The target is the large subunit of bacterial methylmalonyl-CoA mutase, or possibly just one domain of it. The site is a mostly helical surface that mixes exposed leucines with polar and charged side chains, and the binder is a 118-residue nanobody. All the structures and outcomes here are computed, with no experimental affinity data behind them.

Target sequence: MTFNQPPPYSPRVVMAKTSLDGHWRGITIVEHALREAGFEIVLLGMATRDEIMSAVIQEDPDLVGLNVGGRLDLVLSLVDEIAKLESPPPVIVGGIITPSAKRTLEALGVDAFPPGSKLTSIVEAAKRLTNFN

Starting nanobody: EVQLVESGGGLVQPGGSLRLSCAASDYDGPPVLMGWYRQAPGKGREFVAAILTDGTAPYADSVKGRFTISRDNSKNTVYLQMNSLRAEDTAVYYCAAWTVVPPPRLYWGQGTQVTVSS

Modelled complex:
Amino acid sequence: MTFNQPPPYSPRVVMAKTSLDGHWRGITIVEHALREAGFEIVLLGMATRDEIMSAVIQEDPDLVGLNVGGRLDLVLSLVDEIAKLESPPPVIVGGIITPSAKRTLEALGVDAFPPGSKLTSIVEAAKRLTNFN
Amino acid sequence: EVQLVESGGGLVQPGGSLRLSCAASDYDGPPVLMGWYRQAPGKGREFVAAILTDGTAPYADSVKGRFTISRDNSKNTVYLQMNSLRAEDTAVYYCAAWTVVPPPRLYWGQGTQVTVSS
């Protein structure tokens, strides 16, 4: 099969859970879908804000994926810190997300996927945000 | 740079009410999101409430039903009405504002003390 141009690389995604109750879709189900689409995944499991930031700096990912359990404050804090980086990666968020939290995150440029979001929609967003086919 | 000026903190008895305000100035475009965080002694800063220009307002679970955030877009001023105050609401309350110019930037006020004590 032909490989297209752009360059032959796998975009890197750092993925983390921010709480014990972020069970929407399960982070491993999203991980597997992204791996099947060609992404390289660095999965932290459940991680603190500082652990997530350390991983983002160390791994220099093309995308950050967060599975949250209703902790909008933690997500807003991470978005702010990531935005201070020289080349900030885009952020997507899944899990327990109220409609008002979703609107808030989207107003800040963060794609949000509450319960019931399709896996294909999450993969499509990841491809778009990383310019990957 | 965005400047945020807070007011309205003070000492209040449990069950009492306070209203905080925060005015934004020196911005290139109106902040899309304004809100409040708080920090109790020995704890990290936690989200309280925020409000978009369209009135959409997420709240922390701990304050839902007791606190109401509102916004006057013409003055870029945000208000936090705090009712049924409890000792655990004691904290320094910080105004926060976010711009939409990518990357988004978060600005903080100086903080105003709220003390709930009998």

Numbering runs sequentially along each chain, not by an antibody scheme. At the start, the nanobody's Leu33 in CDR1 lies against target Thr104 and Leu108, and its framework Phe47 meets target Leu72, Asp73 and Leu76. CDR2 faces the target's Ser100 to Thr104 stretch, while CDR3 reaches target Leu76, Asp80, Ala83 and Leu108. Mutations always refer to the nanobody, and each step is built on and compared with the best design so far.

The first step is Thr56Gln/Pro104Val. Thr56 in CDR2 touches target Ser100 and Arg103 and hydrogen-bonds to that arginine, while Pro104 in CDR3 rests on target Leu108. Against the target, the pair makes for a far worse predicted binder. The variant has no reliable placement, so there are no new contacts to read. Glutamine may be too long to reproduce the threonine's bond, though the proline is lost too.

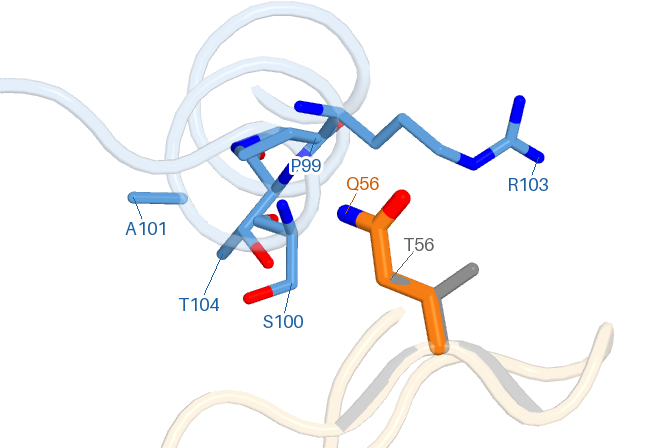
Thr56Gln laid onto the earlier pose near target Ser100 and Arg103, with the old side chain gray, the new one orange and target residues blue. In every panel, a dashed line is a polar contact in that particular model; the text follows the consensus of the predictions, so the two can differ.

Thr56Met/Leu106Arg replaces the same threonine, along with a CDR3 leucine that lies against target Asp80. Predicted affinity is down sharply. No dependable pose emerges. Methionine has no hydroxyl to offer target Arg103, which is a plausible cost, but the two mutations can't be judged separately.

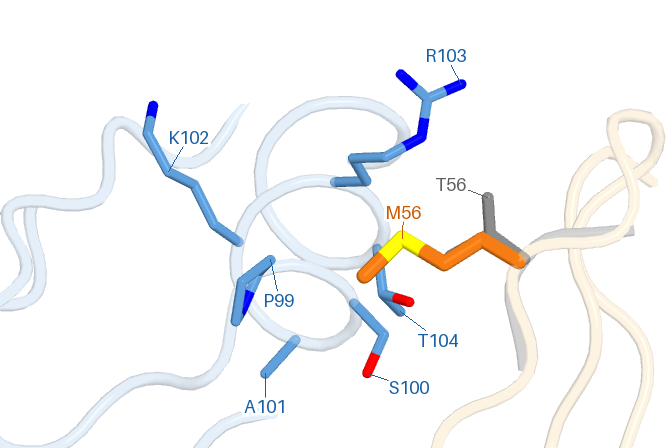
Thr56Met overlaid on the earlier pose, beside target Ser100, Ala101 and Arg103.

Asp54Asn/Thr56Gln changes two CDR2 neighbors of target Arg103: Asp54 grazes it and Thr56 bonds to it. Carrying both, the nanobody is predicted to bind much less well. Its position on the target is unresolved. Removing a negative charge and a hydroxyl together probably leaves the arginine poorly partnered.

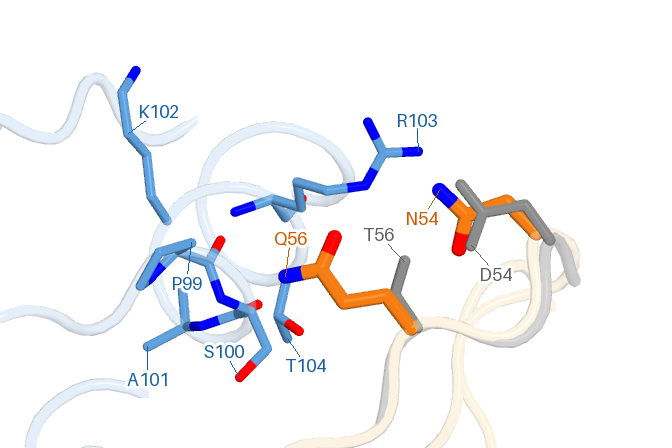
Asp54Asn/Thr56Gln superimposed on the earlier pose, with target Ser100 and Arg103.

Pro104Leu/Arg105Lys alters the proline on target Leu108 and an adjacent CDR3 arginine with no lasting target contact. The model says this greatly weakens the interface. It gives no trustworthy complex, and the old contacts don't explain such a large drop. A change in loop shape is one possibility.

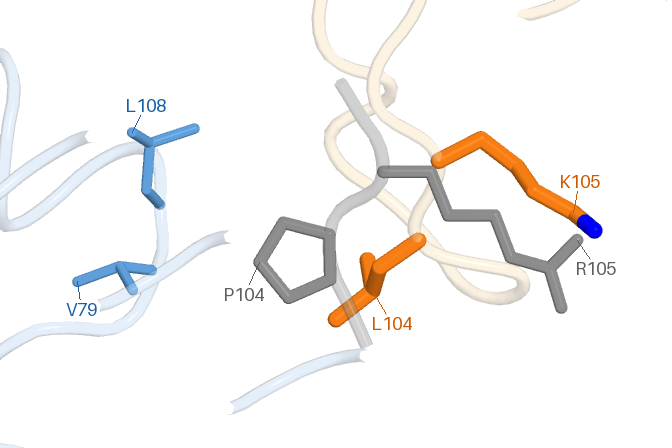
Pro104Leu/Arg105Lys laid onto the earlier pose, near target Val79 and Leu108.

Leu52Asp/Ala57Val falls in CDR2, where Leu52 leans on target Arg103 and Ala57 brushes target Ser100. In the prediction, this seems to hurt binding. The pose is uncertain. An acid near arginine sounds attractive, but the leucine may be supplying nonpolar contact with the arginine's long stem, which aspartate would do poorly.

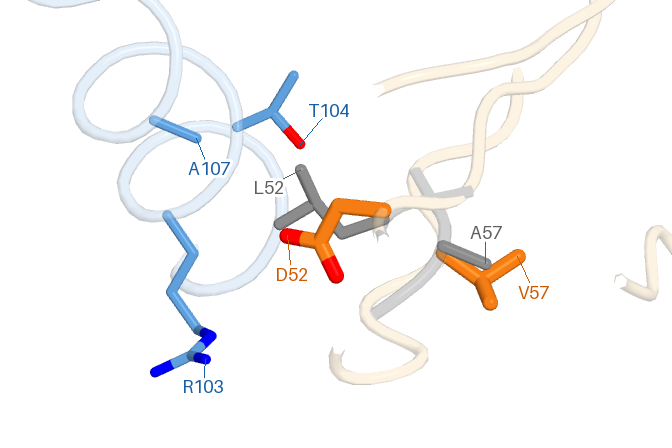
Leu52Asp/Ala57Val overlaid on the earlier pose, with target Arg103, Thr104 and Ala107.

Asp54Glu/Pro104Trp lengthens the acid at the edge of target Arg103 and puts a large ring in place of the proline on target Leu108. The result is a far worse predicted binder. With no settled pose to inspect, I can only suggest that tryptophan is too bulky or that glutamate puts its charge in the wrong place.

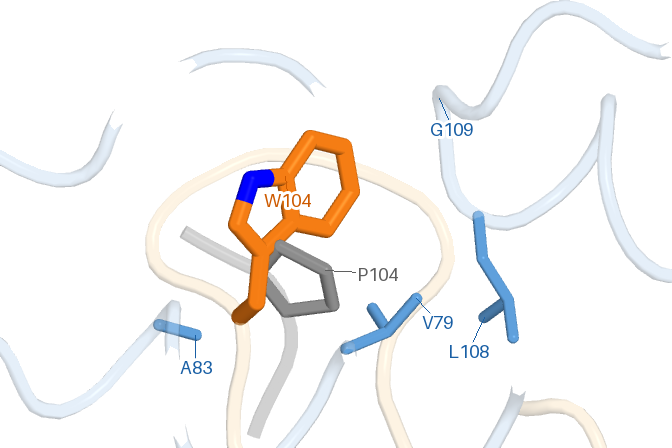
Pro104Trp superimposed on the earlier pose, among target Val79, Ala83 and Leu108.

Pro104Val/Arg105Gly again changes the proline on target Leu108 and its noncontacting neighbor. Computed affinity falls steeply. The nanobody can't be placed with any certainty. Removing a proline and adding a glycine next door could make CDR3 too floppy.

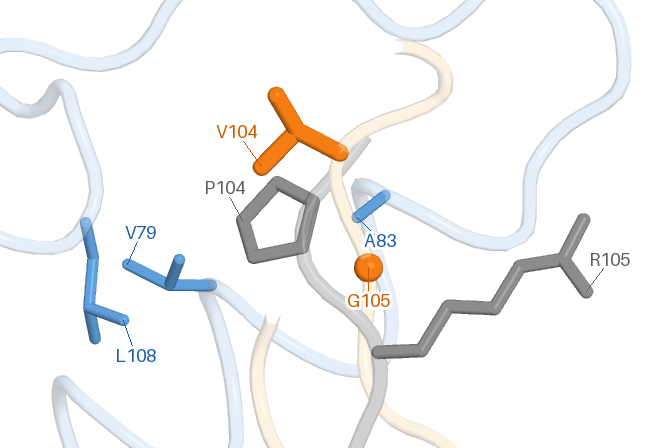
Pro104Val/Arg105Gly, shown with target Val79, Ala83 and Leu108.

Thr56Ser/Pro58Ala trims two CDR2 residues: the threonine bonded to target Arg103 and a proline touching target Leu72, Ser100 and Thr104. With these, predicted binding is impaired. No firm pose comes out. Serine keeps the hydroxyl, so the cost may lie in lost contact surface or a looser backbone.

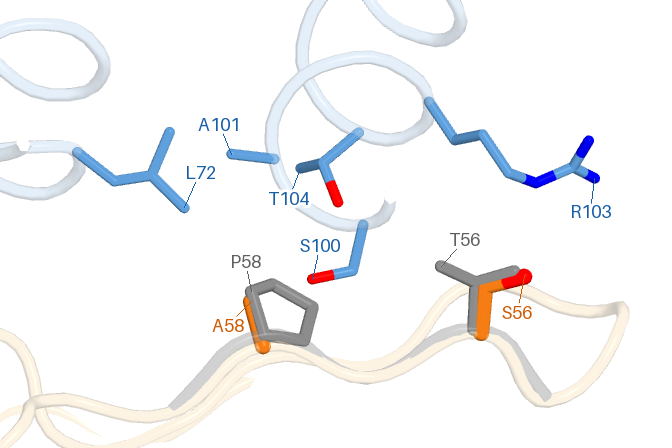
Thr56Ser/Pro58Ala laid onto the earlier pose, near target Leu72, Ser100, Arg103 and Thr104.

Pro58Asn/Val100Thr replaces that same proline on target Leu72, Ser100 and Thr104, plus a CDR3 valine that skims target Ala107. The model says the interface is greatly strengthened, and this becomes the best design so far. Asn58 still touches target Leu72 and Ser100, and it adds hydrogen bonds to the backbone of Ser100 and Ala101 and to the Ser100 and Thr104 side chains. The nanobody's Thr100 makes no consistent contact, and its Phe47 loses target Leu72. The asparagine is the likelier source of the gain, since its amide can both donate and accept hydrogen bonds where proline's ring does neither.

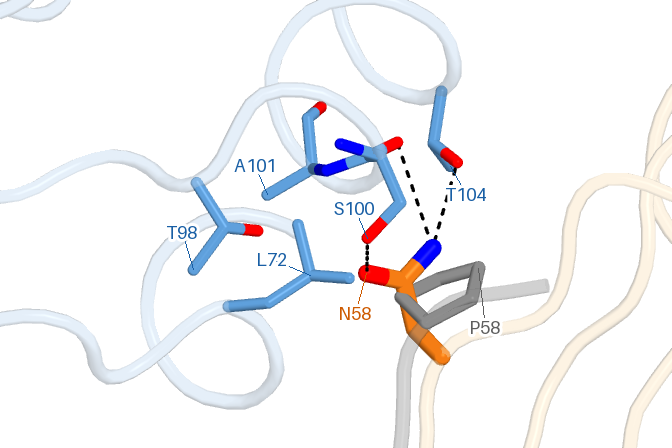
Pro58Asn beside target Leu72, Ser100, Ala101 and Thr104.

Val101Glu/Leu106Arg changes a CDR3 valine with no regular target contact and the leucine against target Asp80. The prediction suggests this helps binding, so both are carried forward. Arg106 keeps the contact with Asp80 and adds a salt bridge and a backbone hydrogen bond to it, while the nanobody's Glu101 stays clear of the target. Charge pairing is the likely benefit. Leu106Arg also appeared in an earlier loss, which may therefore reflect Thr56Met or the absence of Asn58.

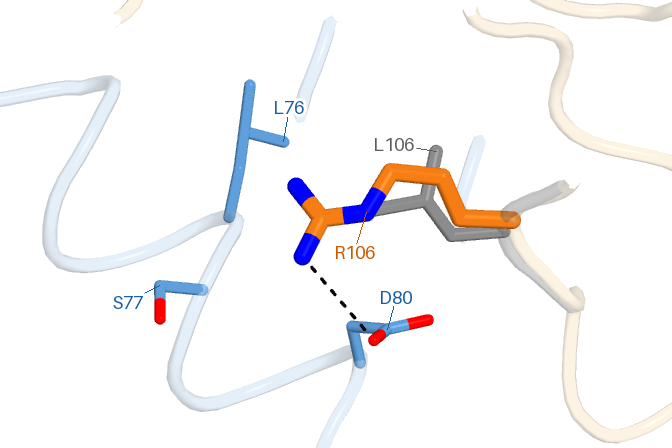
Leu106Arg with target Leu76, Ser77 and Asp80.

Asp28Pro/Pro104Leu combines a CDR1 position that doesn't engage the target with the proline on target Leu108. This makes for a better predicted binder and the new best design so far. Pro28 remains off the interface, and Leu104 settles against target Ala83. The nanobody's Trp98 gains a hydrogen bond to target Asp80 and its Thr100 reaches target Leu108, while its Pro103 largely withdraws from target Ala83 and Pro88. CDR3 appears to reseat, with leucine covering a small nonpolar patch. Since Pro104Leu lost alongside Arg105Lys, its value probably depends on context, and Pro28 may contribute indirectly.

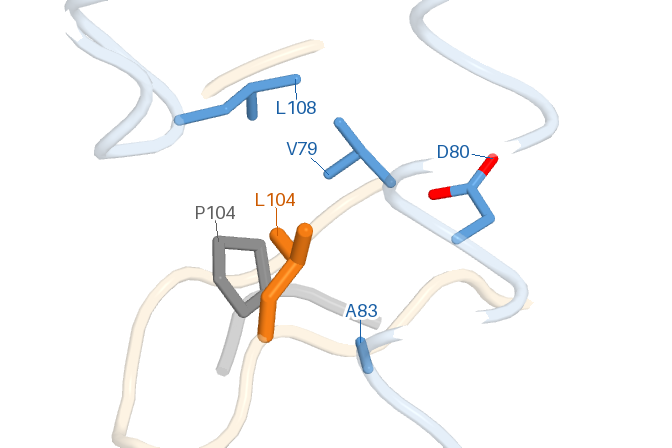
Pro104Leu among target Val79, Asp80, Ala83 and Leu108.

Asp54Glu/Asn58Tyr changes Asp54, which by now forms a salt bridge with target Arg103, and the asparagine bonded to target Ser100, Ala101 and Thr104. Predicted affinity drops a long way. No credible pose is found. Tyrosine is probably too large for the asparagine's niche, and the longer acid may also strain the salt bridge.

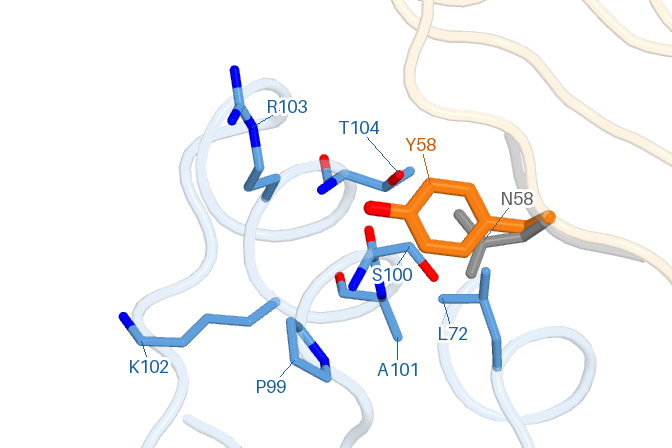
Asn58Tyr overlaid on the earlier pose, near target Leu72, Ser100, Ala101 and Thr104.

Thr56Ile/Asn58Ser replaces the hydrogen-bonding partner of target Arg103 and the asparagine linking target Ser100, Ala101 and Thr104. Carrying these, the nanobody is severely impaired in predicted binding. Here the new contacts can be read: Ile56 touches only target Ser100, and Ser58 keeps only a hydrogen bond to that serine. The nanobody's Leu52 also loses a contact it had acquired with target Ala107. Isoleucine lacks the hydroxyl and serine is short, which likely explains the unraveled network.

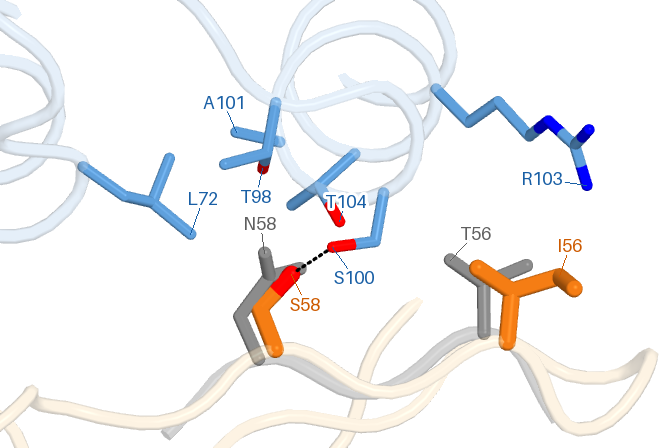
Thr56Ile/Asn58Ser with target Leu72, Ser100, Ala101, Arg103 and Thr104.

Asn58Pro/Arg106Tyr restores the original proline in place of the hydrogen-bonding asparagine and replaces the arginine, which pairs with target Asp80 but also lies near the like-charged target Lys84. The model says the interface is much weaker. The binding mode is left undefined. Any relief of repulsion from Lys84 is presumably outweighed by giving up both the amide and the salt bridge.

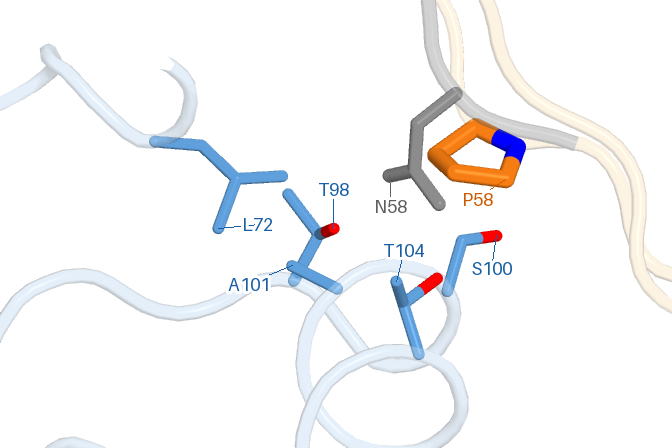
Asn58Pro near target Leu72, Ser100, Ala101 and Thr104.

Leu52Tyr/Pro103Phe introduces two aromatic rings. Leu52 now lies across target Arg103, Thr104 and Ala107, and the nanobody's Pro103 only grazes target Ala83. The pair seems to hurt predicted binding badly. There is no convincing pose. Tyrosine may crowd the target helix, or CDR3 may need the proline for its shape.

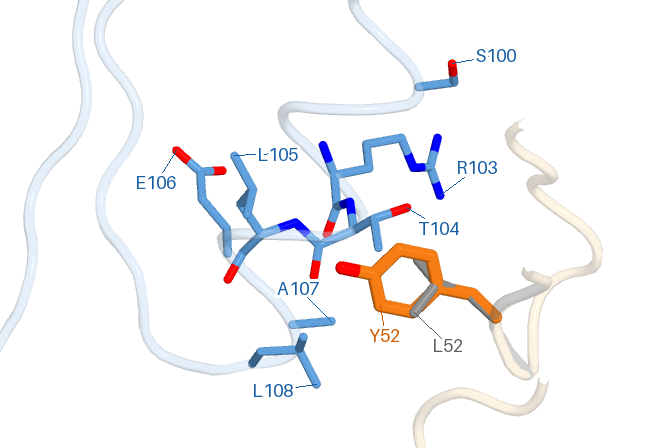
Leu52Tyr superimposed on the earlier pose, with target Arg103, Thr104 and Ala107.

Thr56Leu/Asn58Gln returns to the threonine on target Ser100 and Arg103 and the asparagine bonded around target Ser100 to Thr104. It makes for a far worse predicted binder. The complex is again poorly defined. Leucine's side chain cannot hydrogen-bond, and although glutamine keeps the amide, its extra carbon may push that group out of register.

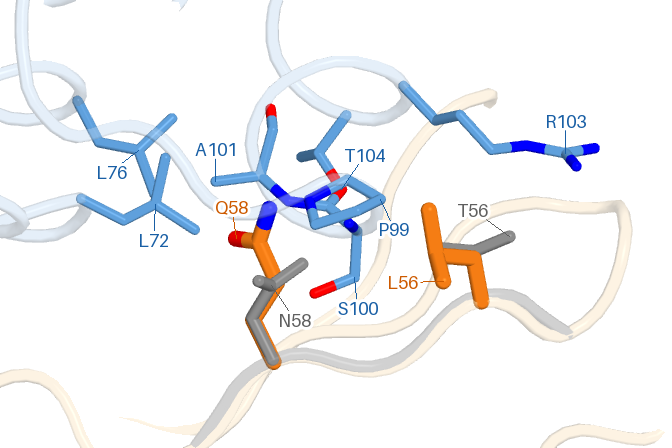
Thr56Leu/Asn58Gln laid onto the earlier pose, near target Leu72, Ser100, Arg103 and Thr104.

Leu52Phe/Pro103Phe changes the leucine on target Arg103, Thr104 and Ala107 and the proline at the fringe of target Ala83. Computed affinity is down heavily. No stable placement appears. The tyrosine's hydroxyl is thus unlikely to have been the whole problem earlier, but both variants share Pro103Phe, so ring size at position 52 isn't isolated as the cause.

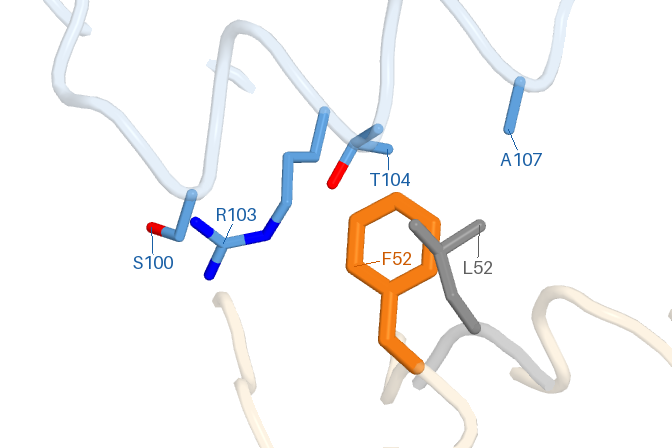
Leu52Phe beside target Arg103, Thr104 and Ala107.

The best design overall carries Asp28Pro/Pro58Asn/Val100Thr/Val101Glu/Pro104Leu/Leu106Arg. It is predicted to bind far better than the starting nanobody, and its interface is modelled with confidence.

Final nanobody: EVQLVESGGGLVQPGGSLRLSCAASDYPGPPVLMGWYRQAPGKGREFVAAILTDGTANYADSVKGRFTISRDNSKNTVYLQMNSLRAEDTAVYYCAAWTTEPPLRRYWGQGTQVTVSS

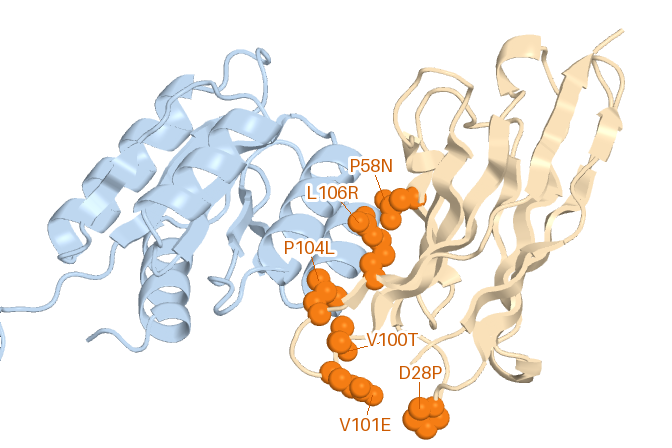
The whole final complex, with the target pale blue, the nanobody pale orange and the side chains that differ from the start as orange spheres.

So what does this target want? Every step changes two residues, so single-position preferences are inferences. The predictions most clearly favor short polar side chains in CDR2: Asn58 to bond with target Ser100, Ala101 and Thr104, and Thr56 and Asp54 to engage target Arg103. Beside them, Leu52 supplies a medium-sized aliphatic contact along target Arg103, Thr104 and Ala107.

In CDR3, the predictions favor Arg106 and Trp98 around target Asp80, with the arginine tolerated despite nearby target Lys84. Leu104 suits target Ala83, at least with the other retained mutations present. The nanobody's Leu33, Trp98 and Thr100 cover target Leu108, and its Phe47 rests on target Asp73 and Leu76, though positions 33, 47 and 98 are never varied.

As for what to avoid, every pair that replaces Thr56 is predicted to bind worse, even with serine, as is every pair that replaces Asn58 once it is in place. The same goes for pairs that change the nanobody's Asp54 or Arg105, put an acid at its position 52, or add aromatic bulk at its positions 52, 103 or 104. The predictions favor polar groups of just the right reach, backed by modest nonpolar contacts.